Editing a nanobody against an AMP-dependent synthetase/ligase domain-containing protein from Prosthecomicrobium hirschii

Target sequence: MAFVQSDLDALDAAMRGGVKSLRTADGKTIEYQSVSDYQRLRAMMLDDIAAASPARVSRSLVVGHDRG

Starting nanobody, numbered sequentially along the chain: QVQLVESGGGSVQAGGSLRLSCVASGDTFSLKEMGWFRQAPGKEREGVAALPTDSGITYYADSVKGRFTVSLDNAKNTVYLQMNSLKPEDTALYYCAAALRASYSEPFSLNYDYWGQGTQVTVSA

The predicted pose of the binder on its target:
């Protein structure tokens, strides 16, 4: 399952709390070690969320940003 | 072009620890993700832990969070699974797997390109 808004909210809440892990909507635990890992995760989550929005970003799906 | 060899399996009592190792050889710099899967008798194979090879991000199934730690030593092309607080439910054949692409959202649904032969872990009550 692609990342959803609740995954992004969980990631941001973890970062605010100084916690280096989050639980995703589909039941995985993700751990990261650095700010650059956090930033990479966040970018991927934003891309998935944008790609799932039929009103906003159908072009991203055509470009093949995530072939998963 | 890539061979994966697991080791470190065995029998332990509940609460015990084991460390699995998986050594990758061949064209290893093409690997983008590595992970551990397990299959108990009569059950479907399930993802346990995974990581992309180029970051500090790690993934765990809910059933093993807080007990298992996956790590990668790129210099030795070796992925490890440290298993603590083992339970009888962890009894399974454990497989190392590697993929030519990574998935940040669905690492356990990724179609892994290479698989090891498996190493047995047995946890008695």
């Amino acid at each position: 399952m692609a990342f959803v808004q609740s995954d992004l909210d969980a990631l941001d809440a973890a970062m605010r709390g100084g916690v280096k892990s989050l639980r995703t909507a589909d039941g995985k635990t993700i751990e990261y070690q650095s700010v650059s890992d956090y930033q990479r995760l966040r970018a991927m989550m934003l891309d998935d969320i944008a790609a799932a929005s039929p009103a906003r970003v159908s072009r991203s799906l055509v470009v093949g940003h995530d072939r998963g | 072009q890539v061979q994966l060899v697991e080791s470190g399996g065995g029998s332990v009592q509940a609460g015990g620890s084991l460390r699995l190792s998986c050594v990758a050889s061949g064209d290893t710099f093409s690997l983008k993700e590595m992970g551990w899967f397990r299959q108990a008798p009569g059950k479907e194979r399930e993802g346990v832990a995974a990581l992309p090879t180029d970051s500090g991000i790690t993934y765990y199934a809910d059933s093993v969070k807080g007990r298992f730690t996956v790590s990668l030593d790129n210099a030795k092309n070796t992925v490890y699974l440290q298993m603590n607080s083992l339970k009888p439910e962890d009894t399974a054949l454990y497989y190392c797997a590697a993929a030519l692409r990574a998935s940040y959202s669905e690492p356990f649904s990724l179609n892994y390109d290479y698989w090891g032969q498996g190493t047995q872990v047995t946890v008695s009550a």

All structures and binding effects described here come from computation rather than measurement.

1. The edit Ile57 to Pro, in the nanobody's CDR2, is predicted to be very harmful. Ile57 rests against the target's helical residues Asp37 and Leu41, whereas the proline variant cannot be placed on the target with confidence. Proline has a shorter reach and constrains the backbone, so it may both weaken this contact and disturb the neighboring nanobody residues Gly56 and Thr58, whose backbones hydrogen-bond to the target.

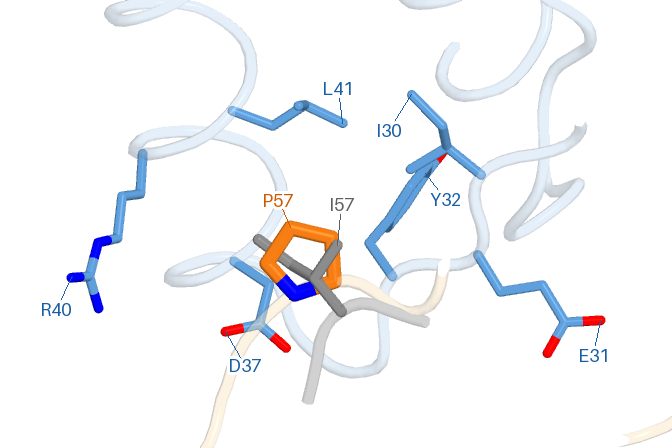
Ile57 to Pro near target Asp37, Arg40 and Leu41, with the old side chain in gray, the new one in orange and target residues in blue. Throughout, dashed lines are the polar contacts of just the one model drawn; the text follows the consensus of the predictions, so the two can differ.

2. Changing Phe29 to Ser in CDR1 is predicted to be harmless, with no real gain either. Neither side chain makes lasting contact with the target, which probably explains why a large aromatic residue can give way to a small polar one. The starting design remains the best so far.

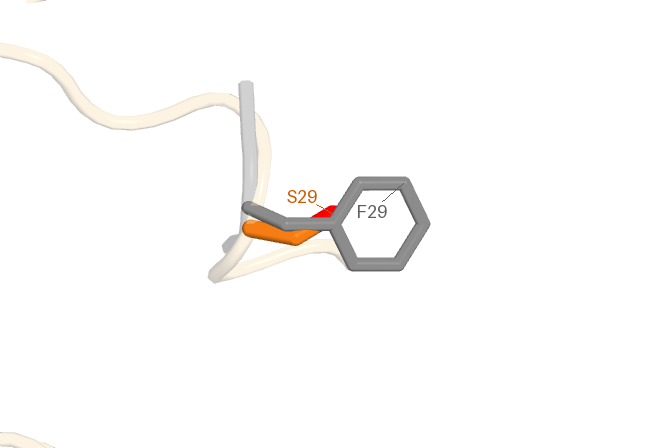
Phe29 to Ser, with no target residue near enough to be drawn.

3. Two edits together, Ser55 to Gly in CDR2 and Phe108 to Leu in CDR3, are predicted to be very harmful. Ser55 only grazes the target's Asp37 and Arg40, while Phe108 lies against its Lys28. The variant has no reliable binding position. Glycine may loosen the loop, and leucine may cover the lysine's hydrocarbon chain less well than a flat ring, but the two effects cannot be separated.

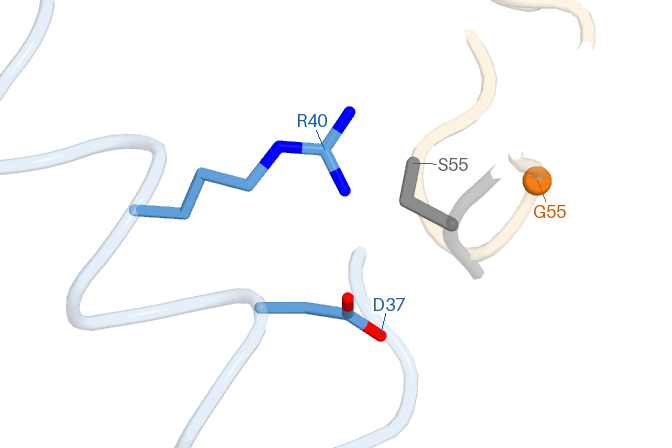
Ser55 to Gly beside target Asp37 and Arg40.

4. For Pro52 to Met in CDR2, the prediction is a very harmful effect. Pro52 has no steady contact with the target, yet its replacement leaves the binding position uncertain. No direct interaction accounts for this, although proline's rigid ring may help shape the loop in the starting design.

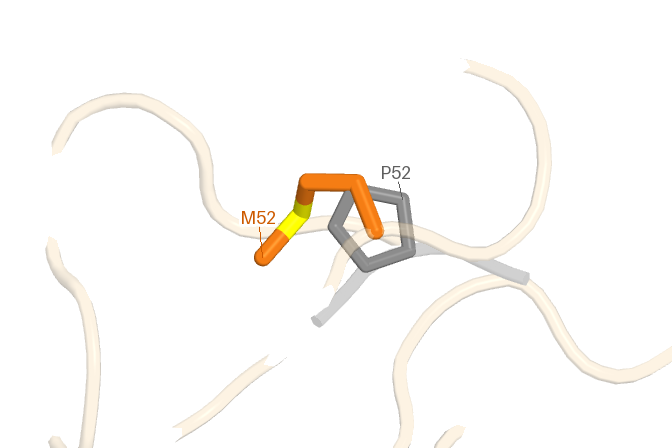
Pro52 to Met, with no target residue within drawing range.

5. Replacing Ile57 with Tyr is predicted to be very harmful. The isoleucine's fit against target Asp37 and Leu41 gives way to a complex that cannot be modelled confidently. Since both a smaller and a larger residue fare badly, this site probably selects for the shape of isoleucine's branched side chain.

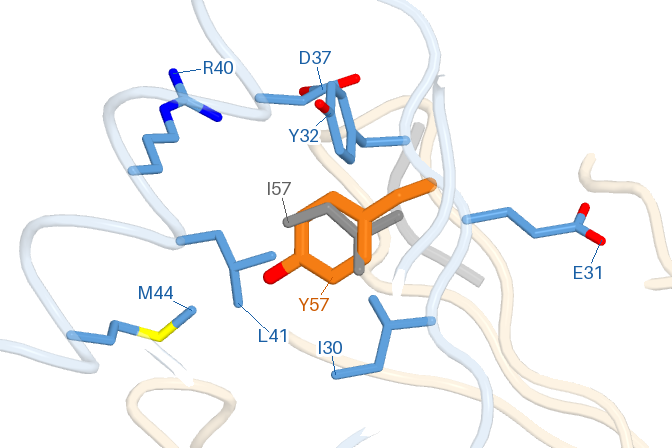
Ile57 to Tyr among target Ile30, Tyr32, Asp37, Leu41 and Met44.

6. Glu106 to Asp, in CDR3, is predicted to be helpful. Glu106 touches the target's Met1 and hydrogen-bonds to the backbone of Met1 and Ala2. Aspartate, shorter by a methylene group, keeps the Met1 interactions, gives up the Ala2 bond and forms a salt bridge with target Lys28, though it also approaches the like-charged Asp26. Nearby, the nanobody's Ser105 gains a hydrogen bond to the Met1 backbone, and its Pro107 leaves Lys28. The shorter acid seems to seat the loop better at the target's N-terminus. This variant becomes the best design so far, and Asp106 is carried forward.

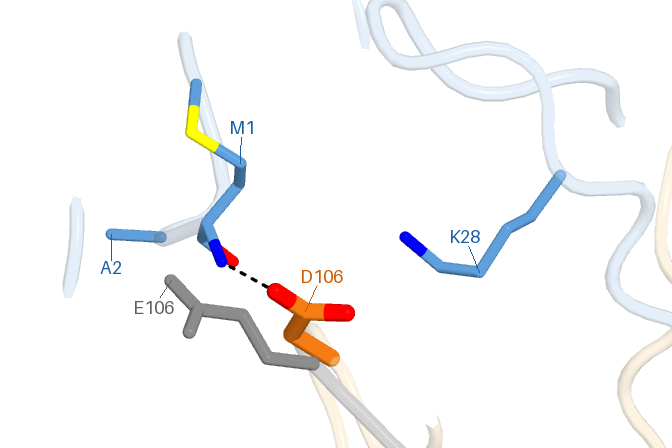
Glu106 to Asp beside target Met1, Ala2 and Lys28.

7. Combining Ser105 to Pro with Asp106 to Gly is predicted to be very harmful. Before the edits, both CDR3 residues hydrogen-bond to the target's Met1 backbone and interact with Lys28, and Ser105 also touches Ala2 and Phe3. Afterward, no dependable arrangement of the complex emerges. Proline lacks serine's hydroxyl and backbone NH, and glycine removes the acid, so either could undo this polar network.

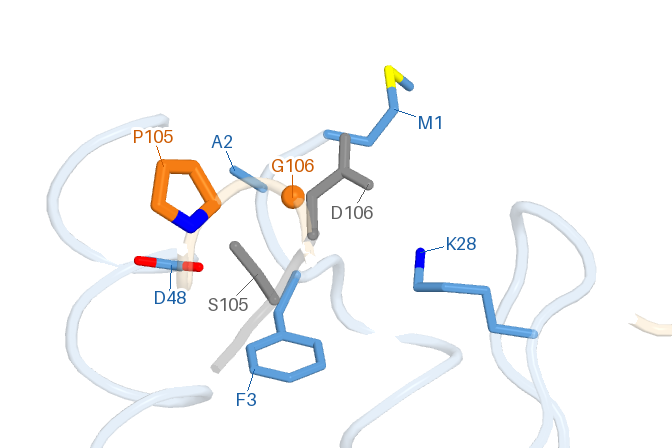
Ser105 to Pro and Asp106 to Gly, laid onto the earlier design's pose near target Met1, Ala2, Phe3 and Lys28.

8. Pro52 to Met, now made in the design carrying Asp106, is predicted to be harmful. Neither residue at position 52 holds a steady contact with the target. Elsewhere in the nanobody, Pro107 returns to target Lys28, but Gly56 loses its backbone hydrogen bond to target Asp37. Methionine may therefore be unsettling CDR2 here without adding a contact of its own, and proline stays.

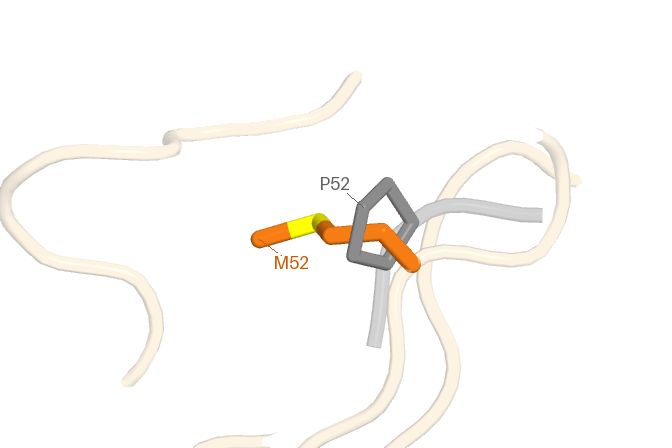
Pro52 to Met, with no target residue close enough to show.

9. The CDR1 edit Glu33 to Leu is predicted to be harmless, leaving the design about level with the best so far. Neither residue steadily touches the target. The nanobody's Pro107 regains contact with target Lys28, while its Asp106 loses both the Lys28 salt bridge and the unfavorable closeness to target Asp26. These shifts may offset one another, and they suggest that the salt bridge is dispensable. The edit is not adopted.

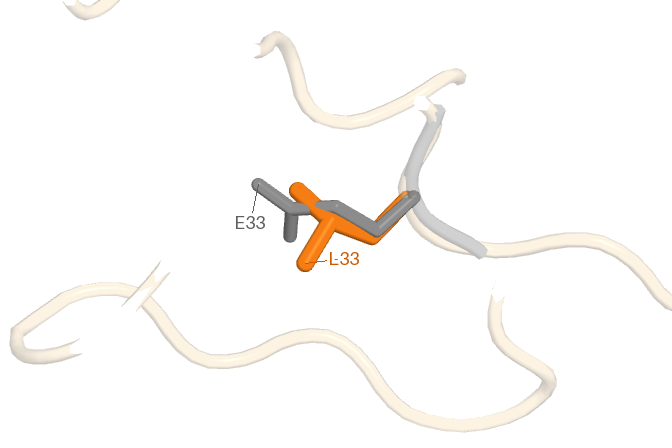
Glu33 to Leu, with no target residue near enough to appear.

10. Asp106 to Tyr, paired with Phe108 to Leu, is predicted to be very harmful. Tyr106 lies against the target's Met1 and Ala2 but has neither aspartate's hydrogen bond to Met1 nor its salt bridge. Leu108 still touches target Lys28, as phenylalanine does. The nanobody's Ser105 leaves target Met1, Ala2 and Phe3 and bonds to Asp48 instead. A bulky ring at 106 could be displacing the loop from the N-terminus, although the leucine may share responsibility.

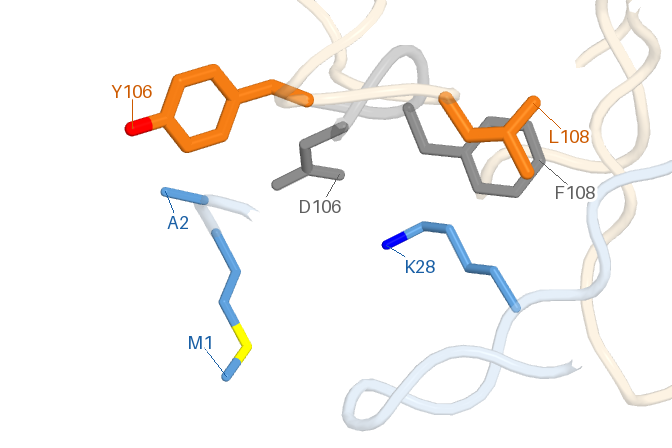
Asp106 to Tyr and Phe108 to Leu near target Met1, Ala2 and Lys28.

11. Made together, Glu33 to Leu and Pro52 to Met are predicted to be helpful. Leu33 still has no steady target contact, but Met52 now reaches the target's helical Met44, a good match between flexible, nonpolar side chains. The nanobody's Pro107 returns to target Lys28, while its Asp62 loses a backbone hydrogen bond to target Gly27 and its Tyr104 no longer leans on target Arg40. In the same background, Leu33 alone is neutral and Met52 alone is harmful, so the benefit belongs to the pair. Perhaps replacing the charged Glu33 gives methionine a nonpolar setting from which to reach the helix. Both edits join Asp106 in the new best design so far.

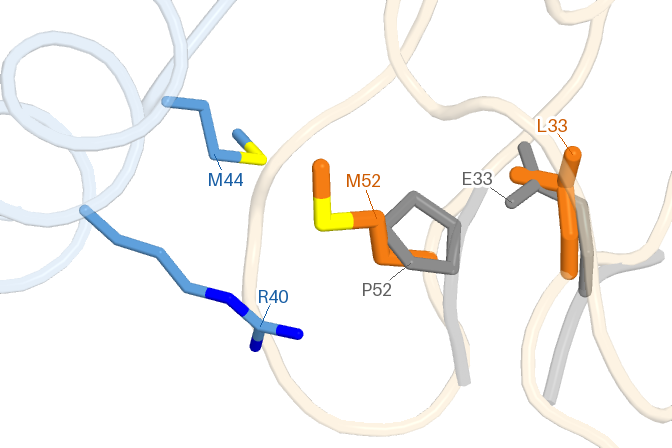
Pro52 to Met and Glu33 to Leu, with target Arg40 and Met44.

12. A very harmful effect is predicted for Asp106 to Ser. Serine keeps the hydrogen bond to the target's Met1 backbone but loses the close fit against that residue. In CDR2, Met52 leaves target Met44 and Gly56 loses its bond to target Asp37. The nanobody gains contacts from Tyr59, Asp62 and Tyr104 to target Lys28, Gly27 and Phe3, respectively, but these apparently do not compensate. A hydrogen bond alone seems insufficient at 106, and aspartate's charge and shape may help position the whole nanobody.

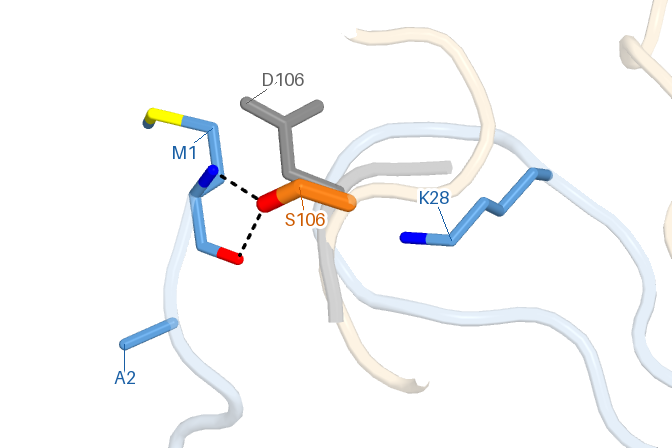
Asp106 to Ser beside target Met1, Ala2 and Lys28.

13. The variant with Ile57 to Trp and Ser105 to Ile is predicted to be very harmful. Ile57 normally meets target Asp37 and Leu41, and Ser105 bonds to the target's Met1 backbone while touching Ala2 and Phe3. With both replaced, the nanobody cannot be positioned reliably. Tryptophan may crowd the helix, and isoleucine adds bulk while removing a hydroxyl, but neither edit can be singled out.

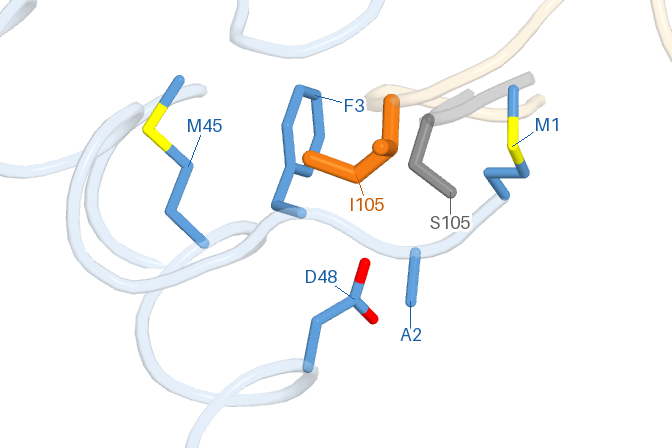
Ser105 to Ile, laid onto the earlier design's pose near target Met1, Ala2, Phe3 and Asp48.

14. Tyr104 to His, in CDR3, is predicted to be harmful. Both rings sit against the target's Met44, so no lost contact explains the result. Histidine is smaller and more polar, and may simply be a poorer cover for the nonpolar methionine.

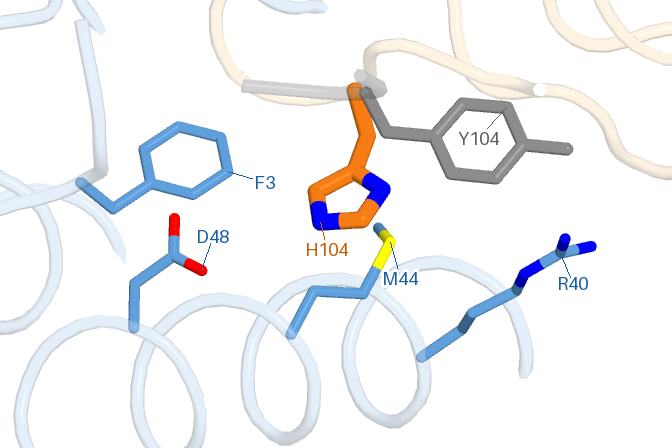
Tyr104 to His among target Phe3, Arg40, Met44 and Asp48.

15. Exchanging Ser55 for Leu is predicted to be harmful. Where serine only brushes target Asp37 and Arg40, leucine presses against Arg40, and the nanobody's Gly56 gains a backbone hydrogen bond to target Gln33. However, the nanobody's Asp54 loses its salt bridge with Arg40, and its Asp106 loses its close fit against target Met1. The added bulk appears to buy a nonpolar contact at the expense of a more useful charge pair.

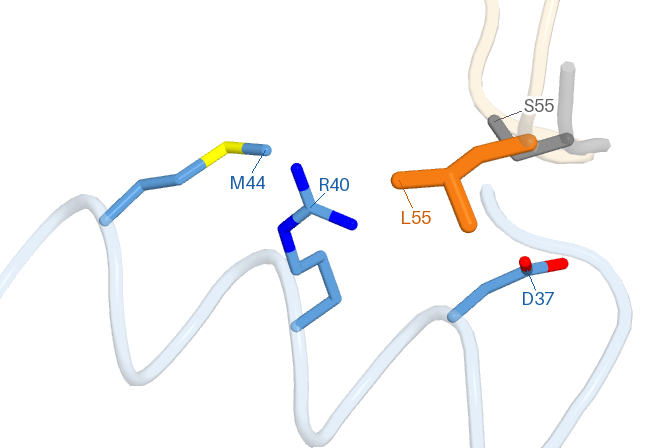
Ser55 to Leu near target Asp37, Arg40 and Met44.

16. The CDR2 edits Gly56 to Asp and Thr58 to Leu are together predicted to be very harmful. Gly56 makes a backbone hydrogen bond to target Asp37, whereas Asp56 loses that bond, touches target Gln33 and brings its own negative charge close to Asp37. Leu58 keeps threonine's backbone pairing with target Glu31, and the nanobody's Met52 shifts from target Met44 to Arg40. Repulsion between the aspartates is a plausible cause, though a contribution from Leu58 cannot be excluded.

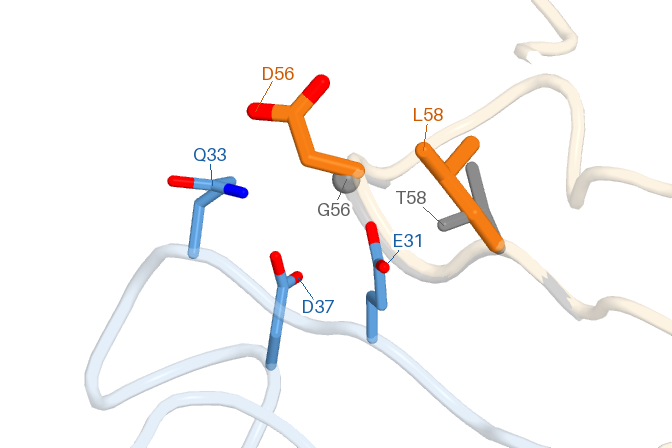
Gly56 to Asp and Thr58 to Leu beside target Glu31, Gln33 and Asp37.

17. Asp54 to Gly with Tyr59 to Asn, both in CDR2, is predicted to be very harmful. Asp54 supplies the salt bridge to target Arg40, and Tyr59 covers Ile30 on a target strand. The variant yields no trustworthy model of the complex. Glycine cannot pair with a charge, and small, polar asparagine is a poor partner for isoleucine, so either loss or both may matter.

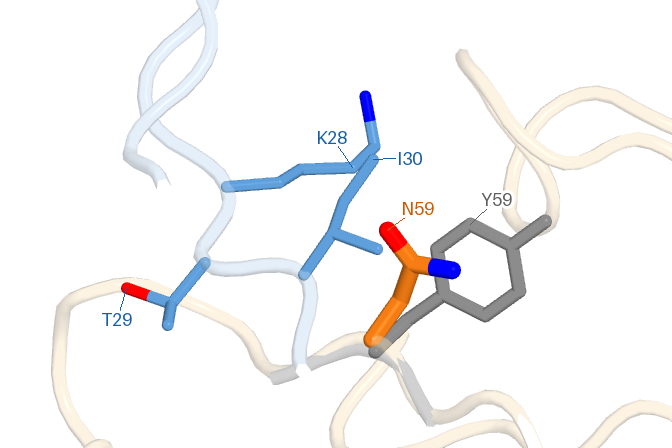
Tyr59 to Asn, laid onto the earlier design's pose near target Lys28, Thr29 and Ile30.

18. Ile57 to Phe is predicted to be very harmful. In place of isoleucine's contact with target Asp37 and Leu41, there is no well-defined binding position. Phenylalanine is thoroughly nonpolar, so the trouble with tyrosine is unlikely to be just its hydroxyl. A broad, rigid ring probably fits this site poorly.

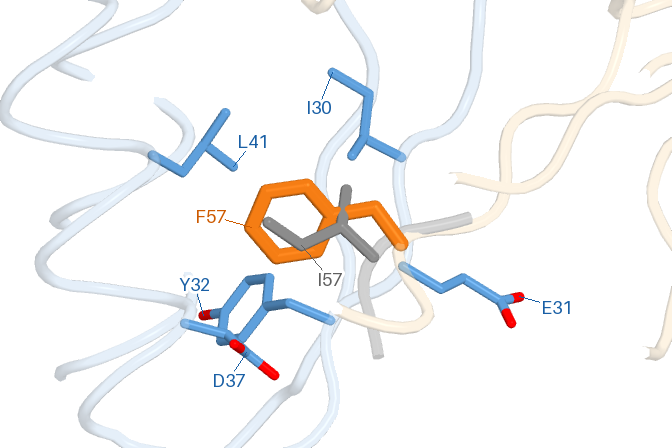
Ile57 to Phe among target Ile30, Tyr32, Asp37 and Leu41.

19. For Ile57 to Arg, the predicted effect is very harmful. Arginine could in principle pair with target Asp37, but the variant cannot be placed with any confidence. Its long, charged side chain probably cannot reproduce the compact nonpolar fit of isoleucine against target Leu41.

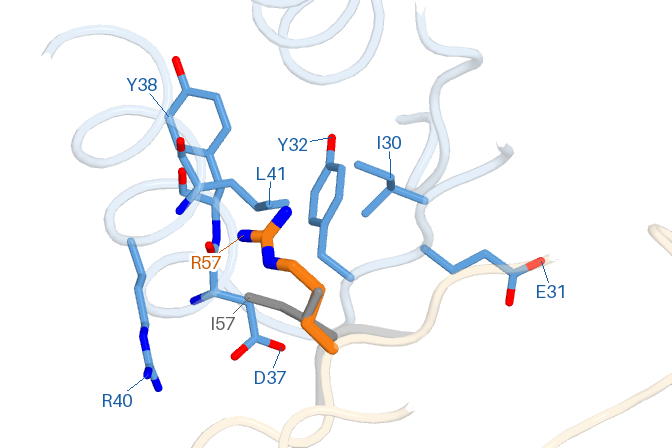
Ile57 to Arg, laid onto the earlier design's pose near target Ile30, Tyr32, Asp37 and Leu41.

The best design overall is variant 11, which carries Glu33 to Leu, Pro52 to Met and Glu106 to Asp. It is predicted to be a large improvement on the starting nanobody, and its interface is modelled with confidence.

Final sequence: QVQLVESGGGSVQAGGSLRLSCVASGDTFSLKLMGWFRQAPGKEREGVAALMTDSGITYYADSVKGRFTVSLDNAKNTVYLQMNSLKPEDTALYYCAAALRASYSDPFSLNYDYWGQGTQVTVSA

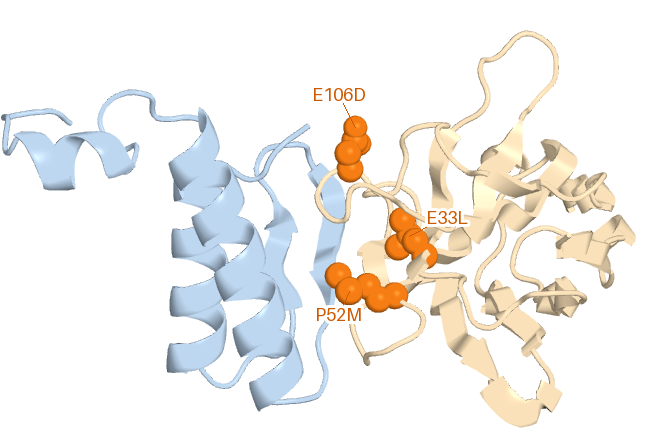
The whole final complex, with the target in pale blue, the nanobody in pale orange and the side chains that differ from the start as orange spheres.

Along the target's helix, the predictions favor a nanobody with compact, branched Ile57 against Asp37 and Leu41, and acidic Asp54 opposite Arg40. They favor a small Ser55, and Gly56 with its backbone bond to target Asp37. The target's Met44 is best covered by Tyr104 and Met52, but Met52 is favored only in the company of Leu33.

Along the target's strands, the modelled interface rests on backbone hydrogen bonds from the nanobody's Thr58 and Tyr60 to target Glu31 and Thr29. The nanobody also places Tyr59 on target Ile30, Lys65 on Thr29, and Pro107 and Phe108 on Lys28, and its Asp62 forms a salt bridge with target Arg23. These residues are either untested or changed only in paired edits, so their individual importance is uncertain.

At the target's N-terminus, the predictions favor short polar side chains, with Ser105 and especially the acidic Asp106 bonding to the backbone of target Met1. The salt bridge from Asp106 to target Lys28 is absent from the final model and does not seem essential.

The predictions argue against proline, aromatic rings or arginine at nanobody position 57, leucine at 55, histidine at 104 and serine at 106. On the weaker evidence of paired edits, they also discourage an acid at 56, beside the target's Asp37, and bulky or backbone-altering residues at 105 and 106.